Q: The starting design is a nanobody against bacterial holo-[acyl-carrier-protein] synthase.

Target: MVLGVGIDIIEVSRIKQSIENYGERFLNRIYTPDEIEYSNAFKDKKYLHFAARFAAKEAFSKAIGTGLTDGFHFKEISISNKSNGEPHIILSGNTLERYAGEIFHISLSHINDVAVATVIREKI

Nanobody: QLQLQESGPGLVKPSETLSLTCTVSGGSGDLDLYPSGWIRQPPGKGLEWIGHILGPVHANYNPSLENRVTISVDTSKNQFSLKLSSVTAADTAVYYCAREDEDEETGEYRLYRGQGTLVTVSS

In silico complex, binder last:
Amino acid sequence: MVLGVGIDIIEVSRIKQSIENYGERFLNRIYTPDEIEYSNAFKDKKYLHFAARFAAKEAFSKAIGTGLTDGFHFKEISISNKSNGEPHIILSGNTLERYAGEIFHISLSHINDVAVATVIREKI
Amino acid sequence: QLQLQESGPGLVKPSETLSLTCTVSGGSGDLDLYPSGWIRQPPGKGLEWIGHILGPVHANYNPSLENRVTISVDTSKNQFSLKLSSVTAADTAVYYCAREDEDEETGEYRLYRGQGTLVTVSS
């Protein structure tokens, strides 16, 4: 049963600007170490991957319907990629405990200065 | 220690704009690095997320309110704000500002909230 759907769109340049202004302080507040390592591997395209992950976390907050206010923390939601490149969500901490038994599906896309993410919340 | 205090009018006329400010004191500093936002509780109902913002990067709003809500940050004053336009009686609620931060003693993420302020929409 689908319990919620979230979508978010972000300008890549806004993420790039925050990373340029704050460096590791911004990265370590928002992303997991695995997310940083994966995104950095794309070099001059790394900002697209950071932006897509940020959009995914925001889309997750919409899919659960509580946003920041209840059970959502940026670093407790990690986007990881399978060997074929397919993204999936890994939950940790209080977020994992709160949404245990639920499945979150994700799709990401980006073009030029735009990244988009959608998250589908499902309970089996 | 991080503290959040809501301020603004407790009474707003229908069709006008509800405007609140949250003043942040203590805590680890830069509003540009810490997600900050607003929630509300209408009488006899549960908590409703309004939206949050991470500095200048991105505001994320509850889709049901998106067309009427703006959240902004003033880092020079350690403040962030809520504007909700075209209010009706349905917008009567206790409004809380909130911020994600780390507990200084444990390092765990926590959502810190103000004490809340009642805003009544009435003629």

How does it sit on the target?

A: All structures and binding outcomes here come from computation, not measurement. Numbering runs sequentially along each chain, with no antibody scheme.

In CDR1, Leu33 lies against the target's helical residues Tyr22, Arg25 and Phe26. In CDR2, Leu54 meets a hydrophobic patch of target Phe26, Ile30 and Phe54, while His52 and Asn60 hydrogen-bond to target Glu58. The framework and CDR3 cover the target loop running from Thr66 to His73.

Q: What does the replacement E102Y do?

A: It is predicted to boost binding. In CDR3, Glu102 only grazes target Arg29, whereas tyrosine rests against target Lys75 and hydrogen-bonds to it. Binder Tyr109 also gains a bond to that lysine's backbone, though Asn60 loses one to target Ser61. A ring with a hydroxyl plausibly suits lysine's long hydrocarbon stem and polar tip. This variant becomes the parent sequence, the best so far and the base for further replacements.

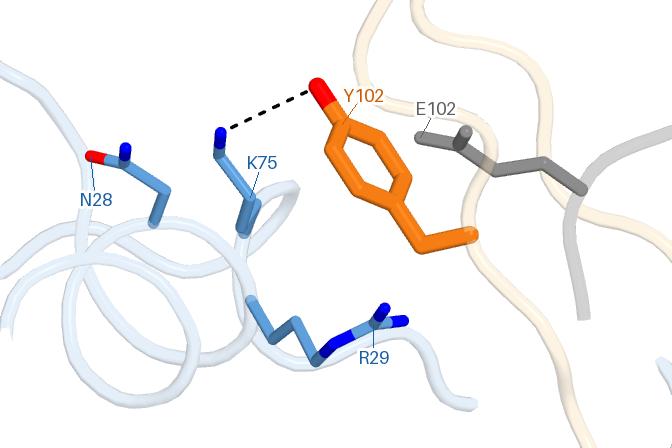
E102Y beside target Asn28, Arg29 and Lys75, with the old side chain gray, the new one orange and target residues blue. In every panel, a dashed line is a polar contact in that particular model; the discussion ignores those that don't recur across predictions.

Q: What about D32H+E100T?

A: Predicted binding is about the same, so the parent sequence stays. In CDR1, histidine reproduces the contact and hydrogen bond that Asp32 makes with target Tyr22. In CDR3, the shorter Thr100 gives up glutamate's bond to target His73, while binder Glu104 gains a salt bridge to target Arg29.

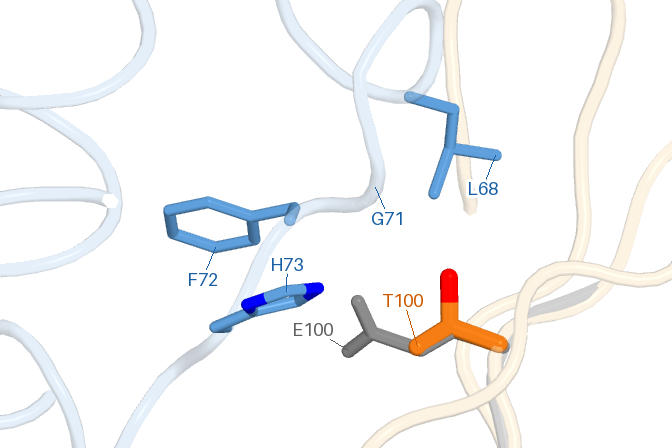
E100T with target Leu68, Gly71, Phe72 and His73.

Q: And H58G+E100H?

A: This leaves modelled binding essentially unchanged. In CDR2, His58 hydrogen-bonds to target Asp8 and touches target Ile10, Phe54 and Glu58. Glycine loses all of that, but neighbouring Val57 picks up target Ile10 and Phe26, which may compensate. Binder His100 keeps contact with target Leu68 without bonding to His73.

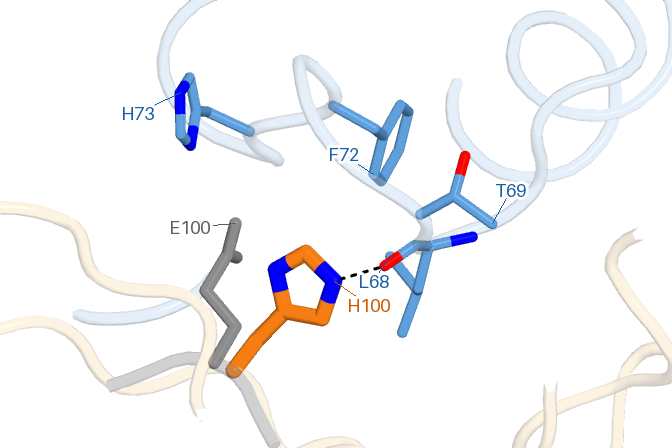
E100H with target Leu68, Thr69, Phe72 and His73.

Q: How does H58G+E104D fare?

A: No real change in binding is predicted. Glycine again sheds the histidine's contacts, and binder Val57 again reaches target Ile10 and Phe26. In CDR3, Asp104 skims target Asn28, remaining as peripheral as the glutamate. Binder His58 looks well connected, yet appears dispensable.

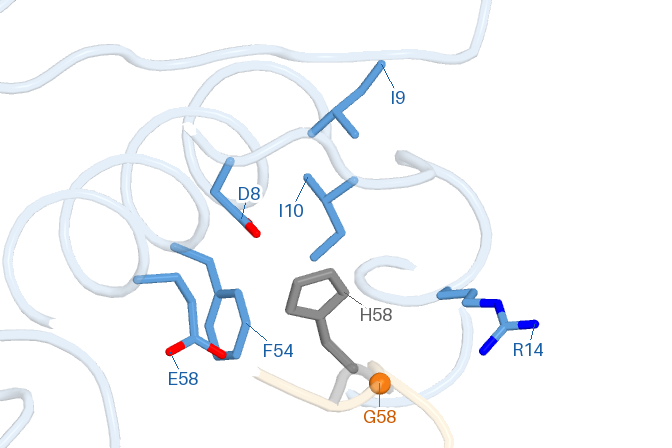
H58G with target Asp8, Ile10, Arg14, Phe54 and Glu58.

Q: What happens with S36L+E100T?

A: Computed binding holds level. Binder position 36 in CDR1 only brushes target Leu68 as either serine or leucine, so the added hydrophobic bulk seems to find little to cover. Thr100 again loses the bond to target His73 and most of the contact with Leu68.

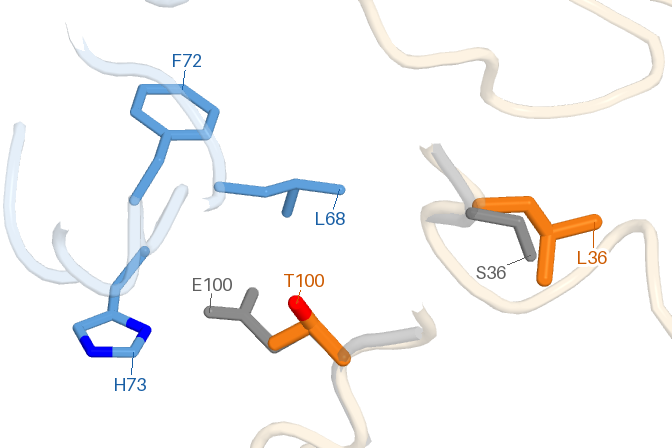
S36L and E100T with target Leu68, Phe72 and His73.

Q: And the pair L54F+Y109F?

A: It is predicted to bind much like the parent sequence. The binder's new Phe54 keeps target Phe26 and Ile30 but trades the target's own Phe54 for Phe74, suggesting that this patch accepts either hydrophobic side chain. Binder Phe109 lacks the hydroxyl and loses the bond to target Lys75's backbone, but lies against that residue and His73.

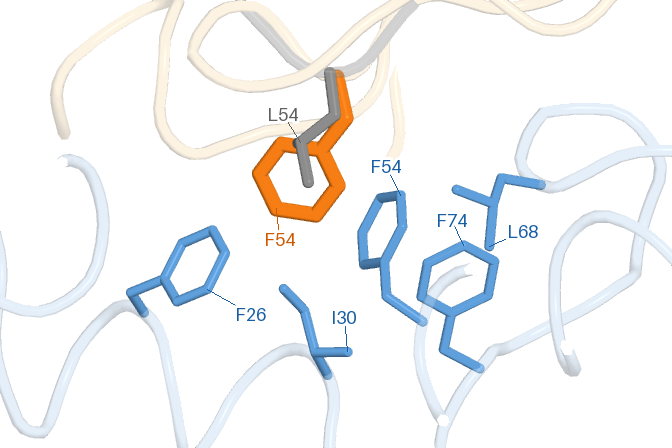
L54F with target Phe26, Ile30, Phe54, Leu68 and Phe74.

Q: What does L111D do alone?

A: It makes little difference to expected binding. In CDR3, Leu111 leans on target Thr69, while aspartate only just reaches target Thr69 and His73. The leucine's contact apparently contributes little.

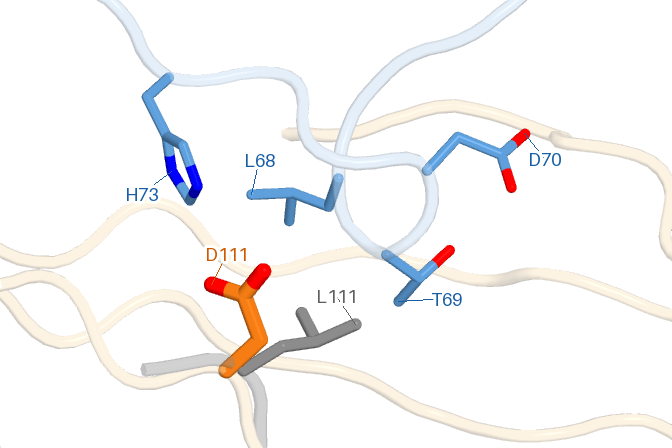
L111D with target Leu68, Thr69, Asp70 and His73.

Q: How about E100T+E104D?

A: Binding is predicted to stay about where it is. Asp104 forms a salt bridge with target Arg29, and binder Tyr109 bonds to that arginine's backbone. Meanwhile Thr100 loses the bond to target His73, and binder Leu54 slips off target Ile30. A new salt bridge does not guarantee a better variant.

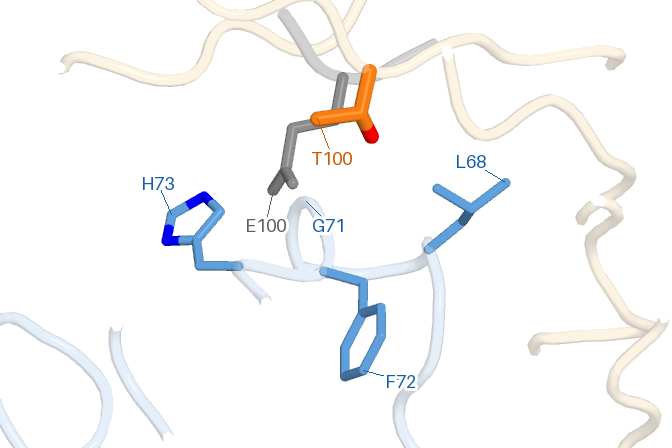
E100T near target Leu68, Gly71, Phe72 and His73.

Q: And E100T by itself?

A: This too is neutral for predicted binding. Threonine sits at the edge of contact with target Leu68, Gly71, Phe72 and His73. With the replacement isolated, glutamate's hydrogen bond to His73 looks expendable. The parent sequence still carries only E102Y.

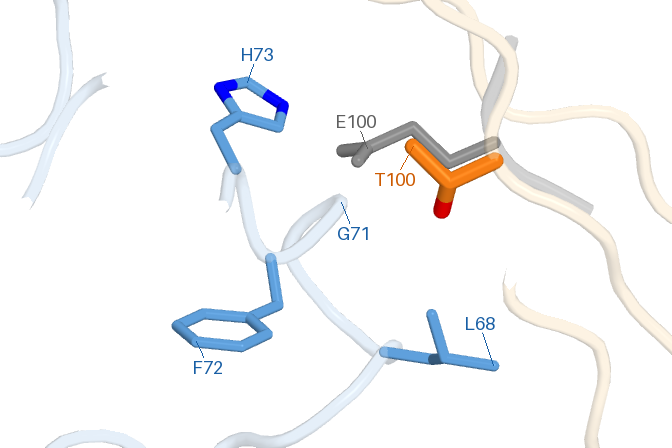
E100T beside target Leu68, Gly71, Phe72 and His73.

Q: What comes of P35L+L111D?

A: Together they are predicted to boost binding. In CDR1, Pro35 touches target Leu68 and Phe74; leucine keeps both and also reaches Phe72. Asp111 gives up target Thr69 and hydrogen-bonds to His73, as binder Glu100 loses its own bond there. Binder Val57 also leaves target Phe54.

Since L111D alone is neutral, the gain probably depends on leucine fitting the hydrophobic loop more fully, although the two replacements may cooperate. Both join the parent sequence.

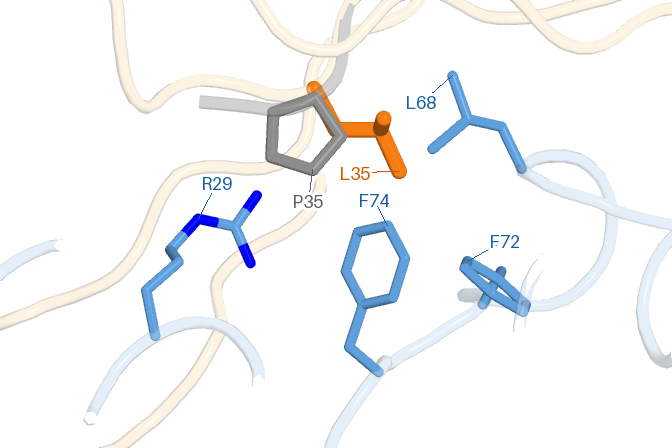
P35L with target Arg29, Leu68, Phe72 and Phe74.

Q: What about G107R+D111T?

A: The prediction is for similar binding. Binder position 107 in CDR3 makes no lasting contact as glycine or arginine. Thr111 loses the bond to target His73, but binder Glu100 regains one, so the two acids may stand in for each other.

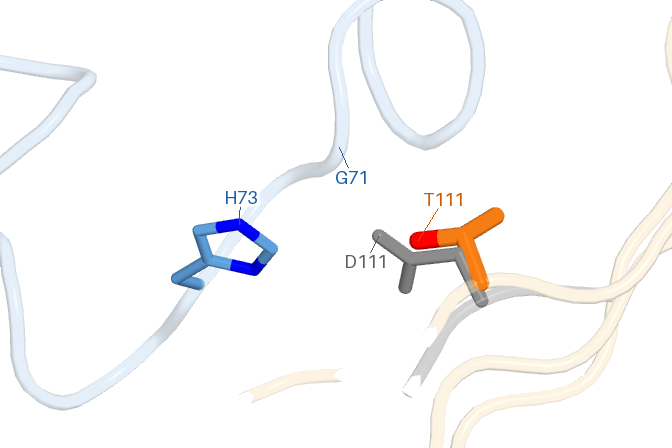
D111T with target Gly71 and His73.

Q: And H52E+E100D?

A: This variant is predicted to diminish binding and is not carried forward. Glu52 still touches target Leu68 but loses histidine's contact with target Phe72 and its hydrogen bond to target Glu58. Binder Asn60 also loses its bond to that glutamate's backbone. Asp100 keeps the parent sequence's salt bridge to target Arg29 but leaves His73. An acid facing target Glu58 is a plausible cause, though neither replacement is isolated.

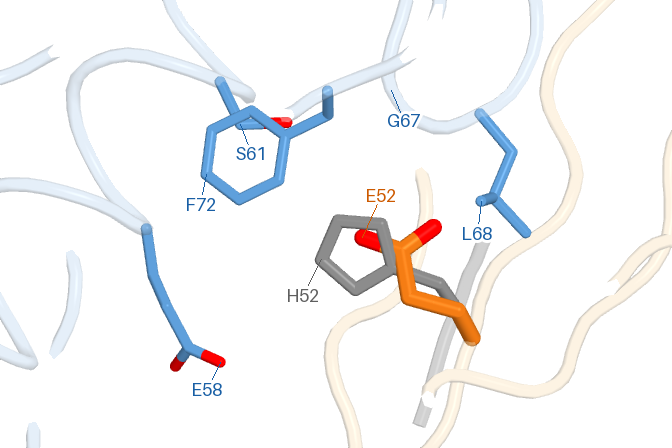
H52E with target Glu58, Ser61, Gly67, Leu68 and Phe72.

Q: How does D30Q+H58N compare?

A: Modelled binding is roughly unchanged. In CDR1, Gln30 loses aspartate's salt bridge to target Arg25. Binder Asn58 keeps target Ile10 and Phe54 but lets go of Asp8 and Glu58. The contacts do not explain why these losses are tolerated.

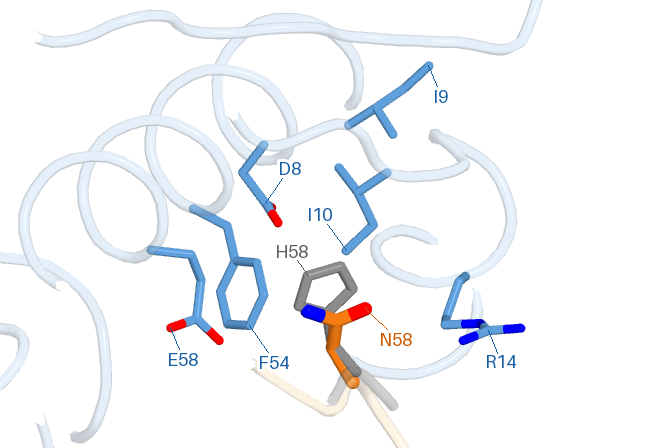
H58N with target Asp8, Ile10, Arg14, Phe54 and Glu58.

Q: What does G37N+Y109E do?

A: Diminished binding is the prediction, so the parent sequence stands. Tyr109 lies against target His73 and Lys75 and bonds to the backbones of target Arg29 and Lys75. Glutamate gains a salt bridge to Arg29 and a bond to His73, but loses the backbone bonds and Lys75 contact.

Asn37 makes no stable contact, whereas glycine grazes target Leu68, and binder Leu35 and Trp49 lose some hold on the target loop. Either the missing tyrosine or crowding by asparagine could be responsible.

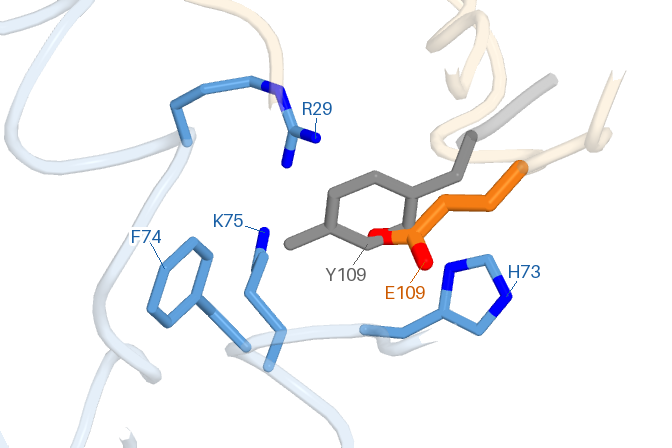
Y109E with target Arg29, His73, Phe74 and Lys75.

Q: And L33D+N60D?

A: The pair is expected to diminish binding and is dropped. Asp33 gains a salt bridge to target Arg25 but loses leucine's hydrophobic contact with Phe26. Asp60 pairs with target Lys62, yet loses asparagine's hydrogen bonds to target Glu58 and puts negative charge near that residue and target Asp8. Unlike an amide, a carboxylate cannot donate a hydrogen bond. Repulsion, lost hydrophobic contact or both may outweigh the salt bridges.

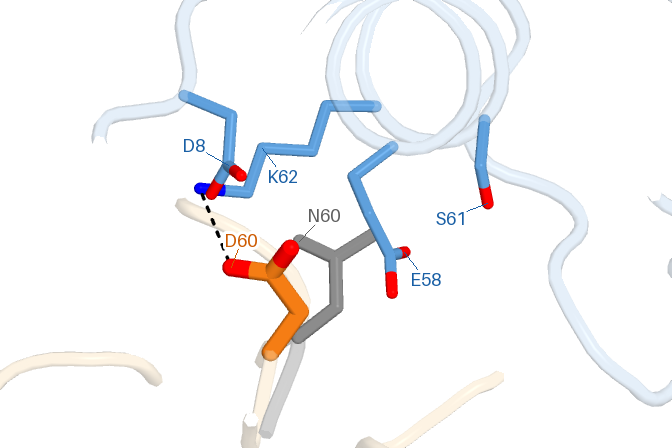
N60D with target Asp8, Glu58, Ser61 and Lys62.

Q: What happens with P56L+E100I?

A: These replacements are predicted to boost binding, and both enter the parent sequence. Ile100 gives up the salt bridge to target Arg29 and nestles against target Leu68, Gly71, Phe72 and His73, which threonine only skims. In CDR2, Leu56 keeps proline's backbone hydrogen bond to target Arg14. Contacts around target Leu68 shift, with binder Ile39 arriving as Leu35 and Trp49 leave. Isoleucine's hydrophobic fit is an appealing explanation, but its effect cannot be separated from that of P56L.

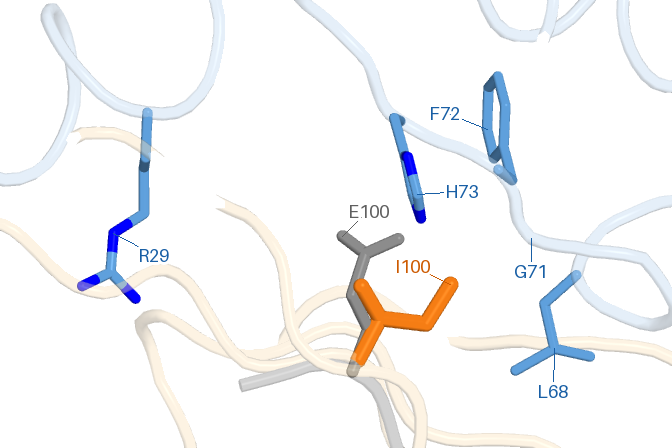
E100I with target Arg29, Leu68, Gly71, Phe72 and His73.

Q: Which design is best overall?

A: The one carrying P35L+P56L+E100I+E102Y+L111D. It is predicted to bind far better than the starting design, with a confidently modelled interface.

Its sequence: QLQLQESGPGLVKPSETLSLTCTVSGGSGDLDLYLSGWIRQPPGKGLEWIGHILGLVHANYNPSLENRVTISVDTSKNQFSLKLSSVTAADTAVYYCARIDYDEETGEYRDYRGQGTLVTVSS

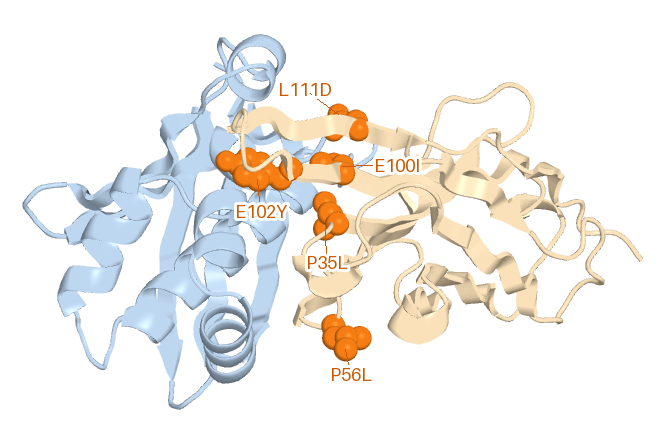
The final complex, with the target pale blue, the binder pale orange and side chains that differ from the start as orange spheres.

Q: What does this target want from a binder?

A: The predictions favor hydrophobic coverage of the target loop around Leu68, Phe72 and Phe74, supplied here by binder Leu35 and Ile100. They also favor tyrosine at binder position 102 and an aromatic ring at 109, both beside target Lys75. Near target Phe26, the best design keeps binder Leu33 and Leu54, with phenylalanine tolerated at 54. Facing target Glu58, it keeps the hydrogen-bond donors His52 and Asn60. Binder positions 58 and 111 accept quite different side chains.

The predictions disfavor variants that put acids at binder positions 33, 52, 60 or 109, although each appears alongside another replacement. On this surface, they favor keeping hydrophobic fit and well-matched hydrogen bonds over trading them for new salt bridges.